# Reading a minibinder's interface with a prolyl isomerase

Target, a peptidyl-prolyl cis-trans isomerase from Leyella lascolaii: MNRKEVYRRQNESFMARMADGEGVRELEGGVLYKVLAEGSGSVVAGPRSIVTVHYTGTLVSGTVFDDSRVRPCPEAFRVDTLIEGLRTALCHMRSGDRWQVFVPWQKGYGRKASGDIPGCSALVFDIELINVE

Starting binder, 94 residues: EEDERIFKYLIVGLEKLKNMTPEEIELEIRKAMYRFADDKDLIKDIKKLYLKIEGDNVIIYIPRSYVKYKNLLKSIEYIFKYNGFNVKFVIIEQ

Predicted complex (target, then binder):
């Protein structure tokens, strides 16, 4: 088995293990989440919503590939410009929620590498949803 | 009507312009781009925009794909000038 297939299997095994984790729930497409903090907001994001978030993204190895929390302010995104796994999670979150989100590679960047993210990477996000507009 | 909608959105986001850091201003401009720009330009170029403020002078570095959003750029320029800044747009080449 070549290195790429080993890596893919490792990422798929990671998702399978996380699915059995305490407090972990499943959304459509195999996206998993665990609530780290519950918000008090009532607004739920749609595809065209602009979300303001703090986030840290990591690979299954623990390598951080992006971290808004080391930058001077939060990031803003329109939901439909994000990878599918994040769109799924954000449309279930409320303002003030902080979730750990596990994105299977099919709902992340897929088979192709994206910057420092290898192909077939499962992605782990610690996302705090600050605002929805 | 489109000019008016863009201006109203930006003036709310930039209401405290003089007290905002360059990064906070960039965030609000990116929000406006998400709302009013074509999706293909957002995916490609949204994070390339940045600005520098030196005293009363503001330099706004924009990707070439944003030059066509003249109403948005005019609204940004007007809001900065209203707040006492001299504004210059500089096109970023990749």
């Amino acid at each position: 088995m070549n290195r790429k297939e080993v890596y893919r299997r490792q990422n798929e095994s990671f998702m399978a293990r996380m699915a059995d984790g305490e407090g972990v729930r499943e959304l459509e497409g195999g996206v998993l989440y665990k609530v780290l903090a519950e918000g008090s907001g009532s607004v739920v994001a749609g595809p065209r919503s602009i979300v303001t978030v703090h986030y840290t993204g990591t690979l299954v190895s623990g390598t951080v590939f992006d971290d808004s929390r080391v930058r001077p302010c939060p990031e803003a995104f329109r939901v439909d410009t994000l990878i599918e796994g994040l769109r799924t999670a954000l449309c279930h979150m409320r303002s003030g929620d902080r979730w750990q989100v596990f994105v299977p590679w099919q709902k992340g960047y897929g088979r192709k590498a994206s910057g420092d993210i290898p192909g077939c990477s499962a992605l782990v996000f610690d996302i705090e949803l600050i605002n929805v507009e | 009507e489109e000019d008016e909608r863009i201006f109203k959105y930006l003036i709310v986001g930039l209401e405290k312009l003089k007290n905002m850091t360059p990064e906070e201003i960039e965030l609000e401009i990116r929000k406006a781009m998400y709302r009013f720009a074509d999706d293909k330009d957002l995916i490609k170029d949204i994070k390339k925009l940045y600005l520098k403020i030196e005293g009363d002078n503001v330099i706004i570095y924009i990707p070439r794909s944003y030059v066509k959003y003249k109403n948005l750029l005019k609204s940004i320029e007007y809001i900065f000038k209203y707040n006492g800044f001299n504004v210059k747009f500089v096109i970023i080449e990749q």

The site centers on the target's Glu75–Arg78 strand, with Ile50, Glu133, Thr81 and the Arg71–Pro74 loop around it. The binder meets it mainly through helix 2, helped by the following loop and helix 3. Every structure and binding effect here is computed, not measured. Changes always refer to binder residues.

## Variant 1

Think of Pro22→Ala + Glu26→Tyr as a predicted upgrade, and both changes carry forward. Position 22 makes no steady contact either way. Unlike the glutamate, Tyr26 grazes the target's Cys73, which binder Glu23 now also touches, while binder Tyr9 loses its hydrogen bond to target Glu133. Better coverage of the Cys73 loop may explain the gain.

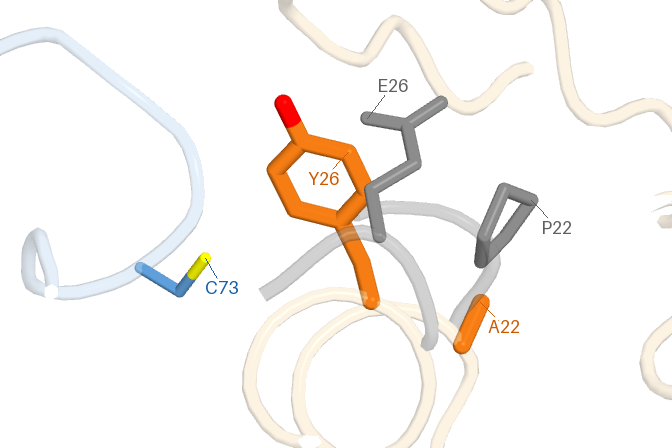
Glu26→Tyr and Pro22→Ala near target Cys73, with old side chains gray, new ones orange and target residues blue. Only one of the repeated predictions is pictured each time, with dashes for its possible hydrogen bonds; some don't hold up in repeat predictions, and the text doesn't count them.

## Variant 2

For Tyr26→Phe + Tyr34→Glu + Arg35→Lys, the predicted verdict is a large loss, with no reliable binding pose. Tyr34, on helix 2, had nestled against the target's Ile50, Ala76, Phe77, Arg78 and Thr81. A charged glutamate probably suits that largely nonpolar patch poorly, though the other changes may contribute.

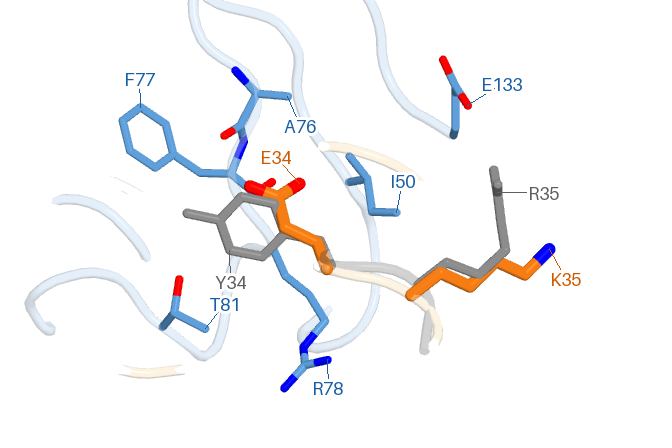
Tyr34→Glu and Arg35→Lys, overlaid on the earlier pose, by target Ile50, Phe77, Arg78 and Glu133.

## Variant 3

Arg30→Tyr + Lys31→Arg + Tyr34→Leu is predicted to underperform the running best by far. Tyr30 touches target Ala76 but forfeits the salt bridge to Glu75, and the smaller Leu34 no longer reaches target Thr81. Arg31 keeps the bridge to target Glu133 and adds a hydrogen bond to Thr52, apparently too little compensation.

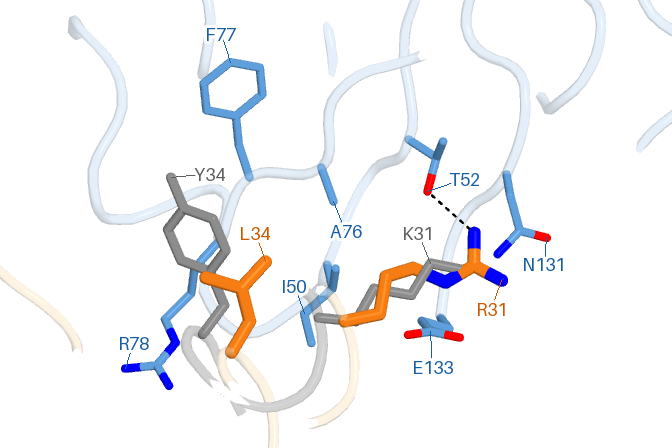
Tyr34→Leu and Lys31→Arg beside target Ile50, Thr52, Phe77 and Glu133.

## Variant 4

With Ile43→Gln + Lys47→Gln + Leu51→Tyr, predicted recognition is far poorer, and no dependable pose emerges. On helix 3, Ile43 had rested on target Thr81, while Lys47 lay against Phe77 and hydrogen-bonded to Thr81's backbone. Two glutamines plausibly weaken this nonpolar packing.

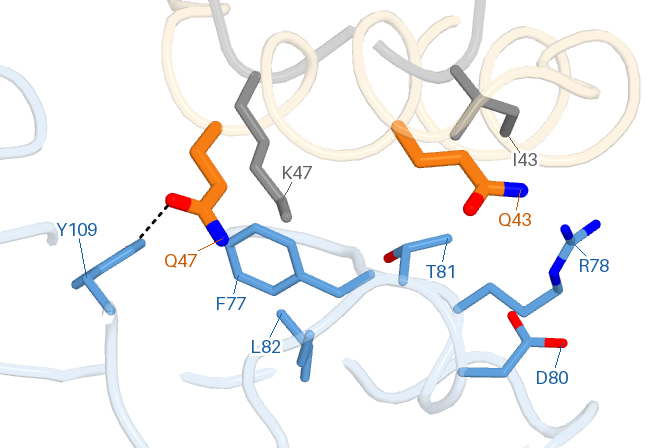
Lys47→Gln and Ile43→Gln near target Phe77, Thr81 and Leu82.

## Variant 5

Count Arg30→Tyr + Tyr34→Phe + Ile43→Leu as a predicted downgrade. Phe34 preserves the tyrosine's contacts, while Leu43 leaves target Thr81 and only brushes Arg78. Tyr30 again gives up the bridge to target Glu75, a likely cost, though not an isolated one.

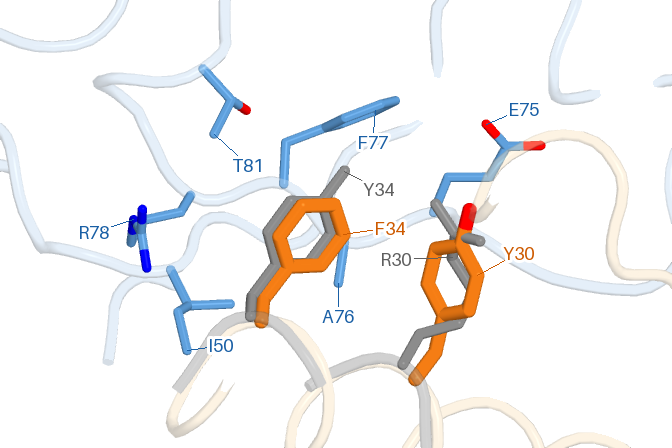
Tyr34→Phe and Arg30→Tyr along target Glu75–Arg78.

## Variant 6

The predicted verdict on Lys18→Arg + Tyr34→Phe + Asp45→Ala is a large gain, making this the running best. Positions 18 and 45 stay off the target, and Phe34 keeps the same partners, so the ring's hydroxyl looks dispensable. Elsewhere, binder Arg30 gains contact with target Ala76, Asp38 pairs with target Arg78, and Leu51 settles on target Pro72. The binder may seat better overall, but no single change can claim that.

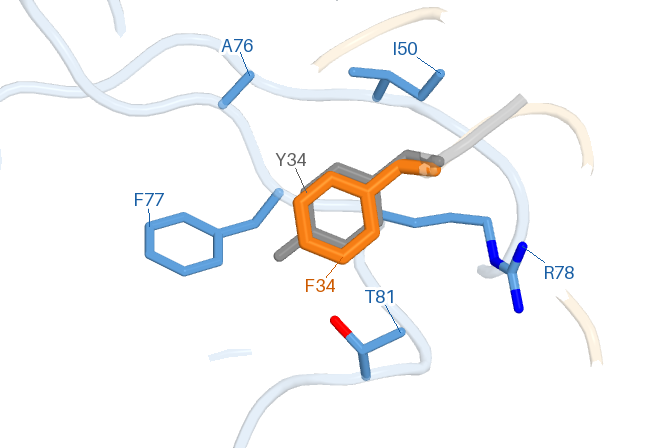
Tyr34→Phe among target Ile50, Ala76, Phe77, Arg78 and Thr81.

## Variant 7

Leu27→Val + Phe34→Glu falls far below the running best in predicted binding, with no credible pose. Valine shortens a side chain that touched target Ala76. Both variants with Glu34 have now lost the pose, suggesting that this central patch tolerates a carboxylate badly.

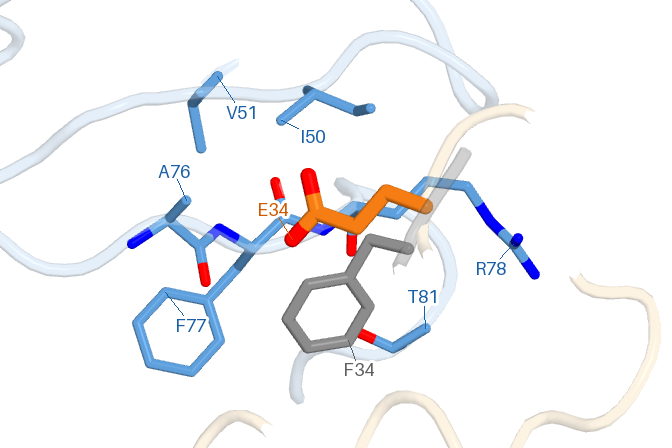
Phe34→Glu, overlaid on the earlier pose, near target Ile50, Ala76, Phe77 and Arg78.

## Variant 8

In the Glu23→Met + Ala37→Val variant, predicted recognition is poorer. Met23 still meets target Pro72 and Cys73, and the loop residue Val37 retains the backbone hydrogen bond to target Arg78. Binder Leu51 slips off Pro72, but otherwise the contacts explain little.

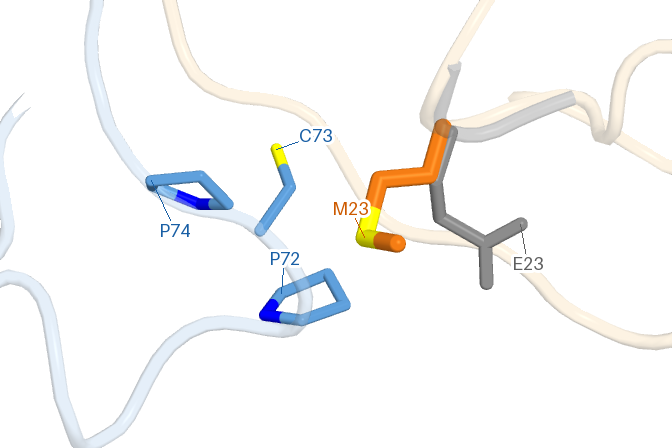
Glu23→Met beside target Pro72, Cys73 and Pro74.

## Variant 9

Think of Glu23→Leu + Lys47→Phe + Leu51→Tyr as a large predicted downgrade. Phe47 extends the packing to target Leu82 but cannot donate lysine's hydrogen bond to the Thr81 backbone. Leu23 loses target Cys73, Tyr51 shifts from Pro72 to Cys73, and binder Phe34 loses target Ile50. The bulkier rings may disturb the central fit.

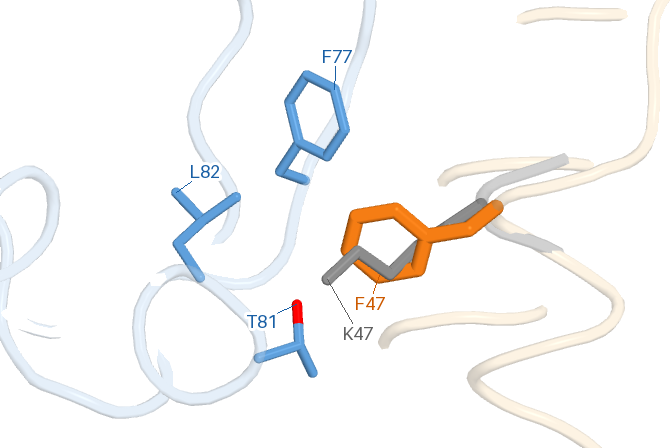
Lys47→Phe beside target Phe77, Thr81 and Leu82.

## Variant 10

For Phe34→Tyr + Arg35→Lys, the predicted verdict is a loss. The ring keeps its contacts, but Lys35 lacks arginine's salt bridge to target Glu133 and only skims its neighbors. Binder Arg30, Lys47 and Leu51 also shed packing contacts. Either the restored hydroxyl or the shorter cation could be responsible.

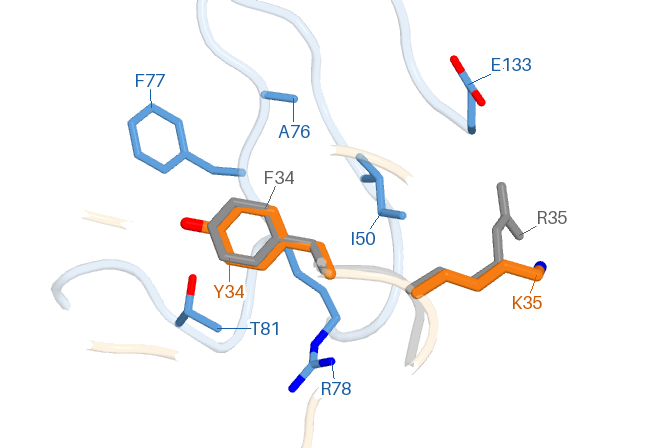
Phe34→Tyr and Arg35→Lys near target Ile50, Phe77, Arg78 and Glu133.

## Variant 11

Asp38→Pro + Ile43→Phe is expected to trail the running best by a wide margin. Proline removes the loop's salt bridges to target Arg48 and Arg78, and neighboring Ala37 loses its backbone bond to Arg78. Phe43 touches target Arg78 as well as Thr81, which seemingly cannot offset the detached loop.

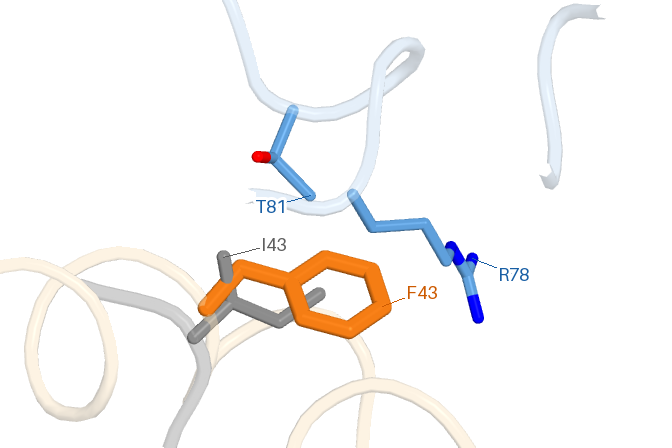
Ile43→Phe beside target Arg78 and Thr81.

## Variant 12

With Val12→Glu + Ile43→Leu + Tyr50→Arg, predicted recognition improves, and all three carry forward. Glu12 makes no steady contact. Leu43 spans target Arg78 and Thr81, more than it managed in variant 5, so its fit seems context-dependent. On strand 1, Arg50 lies against target Arg71, which tyrosine only grazed, despite their like charges.

Binder Tyr26 and Leu27 now pack against target Cys73, although a few contacts disappear, including binder Asp38's bridge to Arg78. The added packing may outweigh those costs.

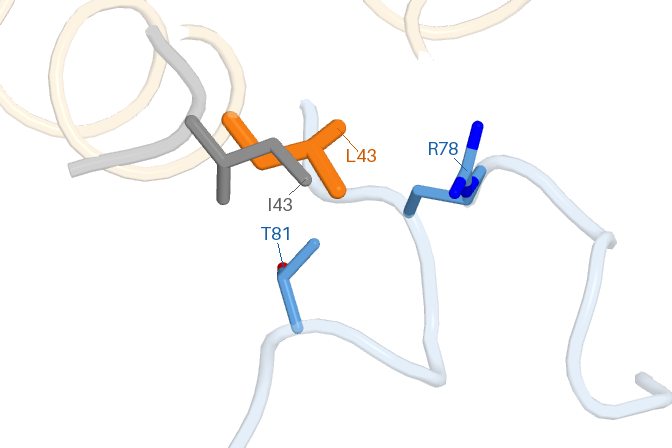
Ile43→Leu beside target Arg78 and Thr81.

## Variant 13

Count Phe34→Leu + Leu43→Phe + Leu49→Gln as a large predicted downgrade. Leu34 loses target Ile50, Phe43 keeps the same partners, and position 49 remains off the interface. Binder Tyr26 and Leu27 also leave target Cys73. As in variant 3, leucine seems too small to replace the ring.

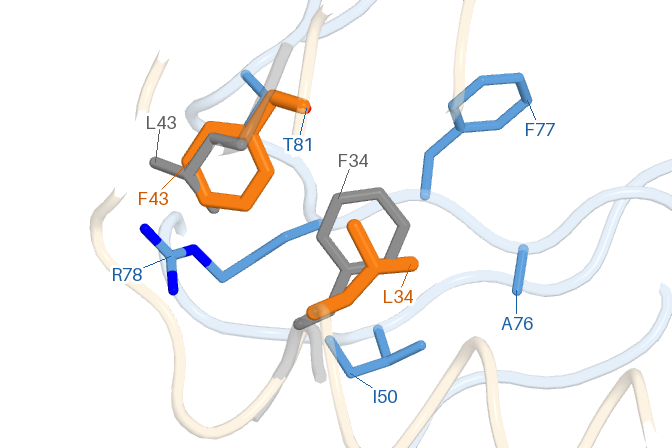
Phe34→Leu and Leu43→Phe near target Ile50, Phe77, Arg78 and Thr81.

## Variant 14

The predicted verdict on Arg30→Glu + Lys47→Gln is a large loss, with no trustworthy pose. Arg30 had paired with target Glu75 and hydrogen-bonded to the Ala76 backbone, whereas glutamate would face a like charge. Gln47 also shortens the side chain that reached target Phe77 and Thr81, so both changes are suspects.

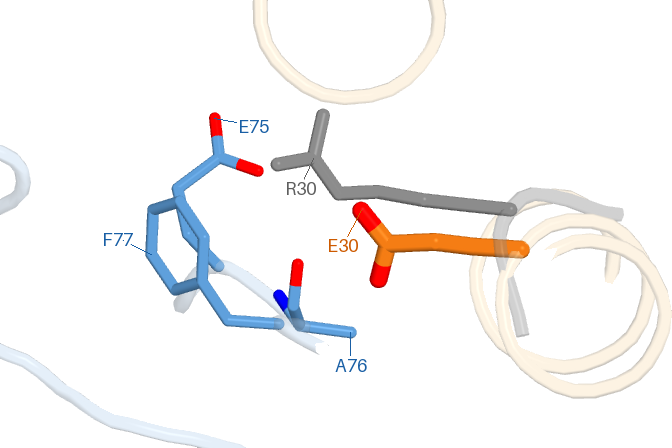
Arg30→Glu, overlaid on the earlier pose, by target Glu75, Ala76 and Phe77.

## Variant 15

Lys44→Gln + Lys88→Arg roughly matches the running best in predicted binding and is not kept. Neither lysine had a steady contact. Gln44 merely brushes target Thr81, and Arg88 on strand 3 stays clear, consistent with peripheral positions.

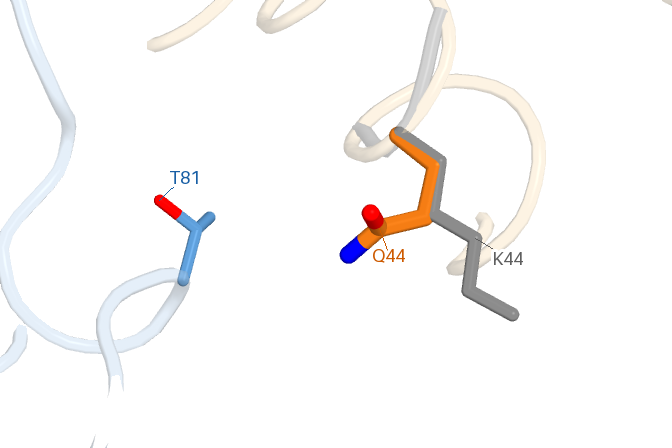
Lys44→Gln near target Thr81.

## Variant 16

In the Lys31→Leu + Phe34→Pro + Leu51→Met variant, predicted recognition is far poorer, and no convincing pose remains. Leu31 cannot form lysine's salt bridge to target Glu133. Proline removes the central ring and probably distorts helix 2, which obscures any effect of Met51 near target Pro72.

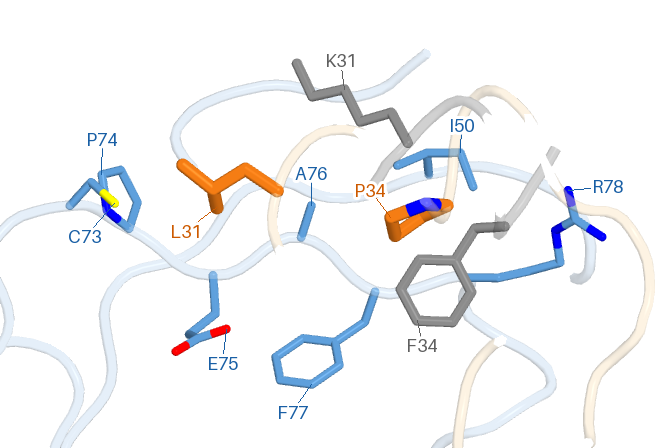
Phe34→Pro and Lys31→Leu near target Ile50 and Glu75–Arg78.

## The final design

The overall best is variant 12, which includes the changes from variants 1 and 6. Its modelled interface is confident, and it is predicted to bind far better than the start.

Final sequence: EEDERIFKYLIEGLEKLRNMTAEEIYLEIRKAMFRFADDKDLLKAIKKLRLKIEGDNVIIYIPRSYVKYKNLLKSIEYIFKYNGFNVKFVIIEQ

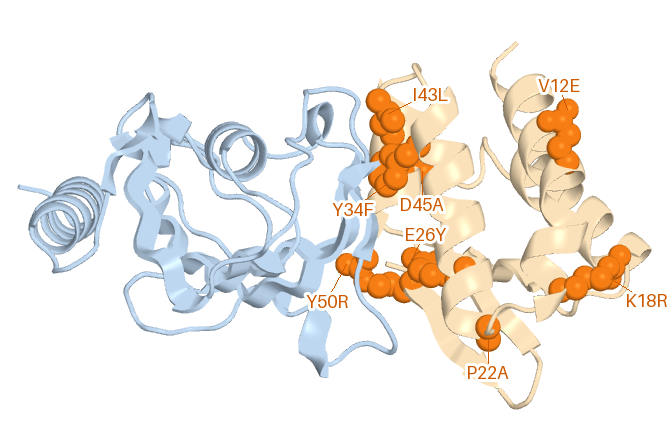
The final complex, with the target pale blue, the binder pale orange and side chains that differ from the start as orange spheres.

## What this target wants

The predictions favor an aromatic ring at binder position 34, preferably phenylalanine, over target Ile50 and Ala76–Arg78. Around it they favor long cations: Arg30 for target Glu75, Lys31 for Glu133, and Lys47 for Phe77 and the Thr81 backbone. Arg35 may also be worth keeping.

At the edges, they favor the binder's Ala37 backbone against target Arg78, acidic Asp38 near Arg48, and leucine or isoleucine at 43 beside Thr81. Binder Tyr26, Leu27 and Leu51 supply packing on the target's Pro72–Cys73 loop.

They disfavor variants with glutamate, leucine or proline at 34, a lost positive charge at 30, 31 or 47, proline at 38, or a bulky ring at 43 or 51. Since every variant combines changes, these preferences are inferences, firmest where the pattern repeats, as at position 34.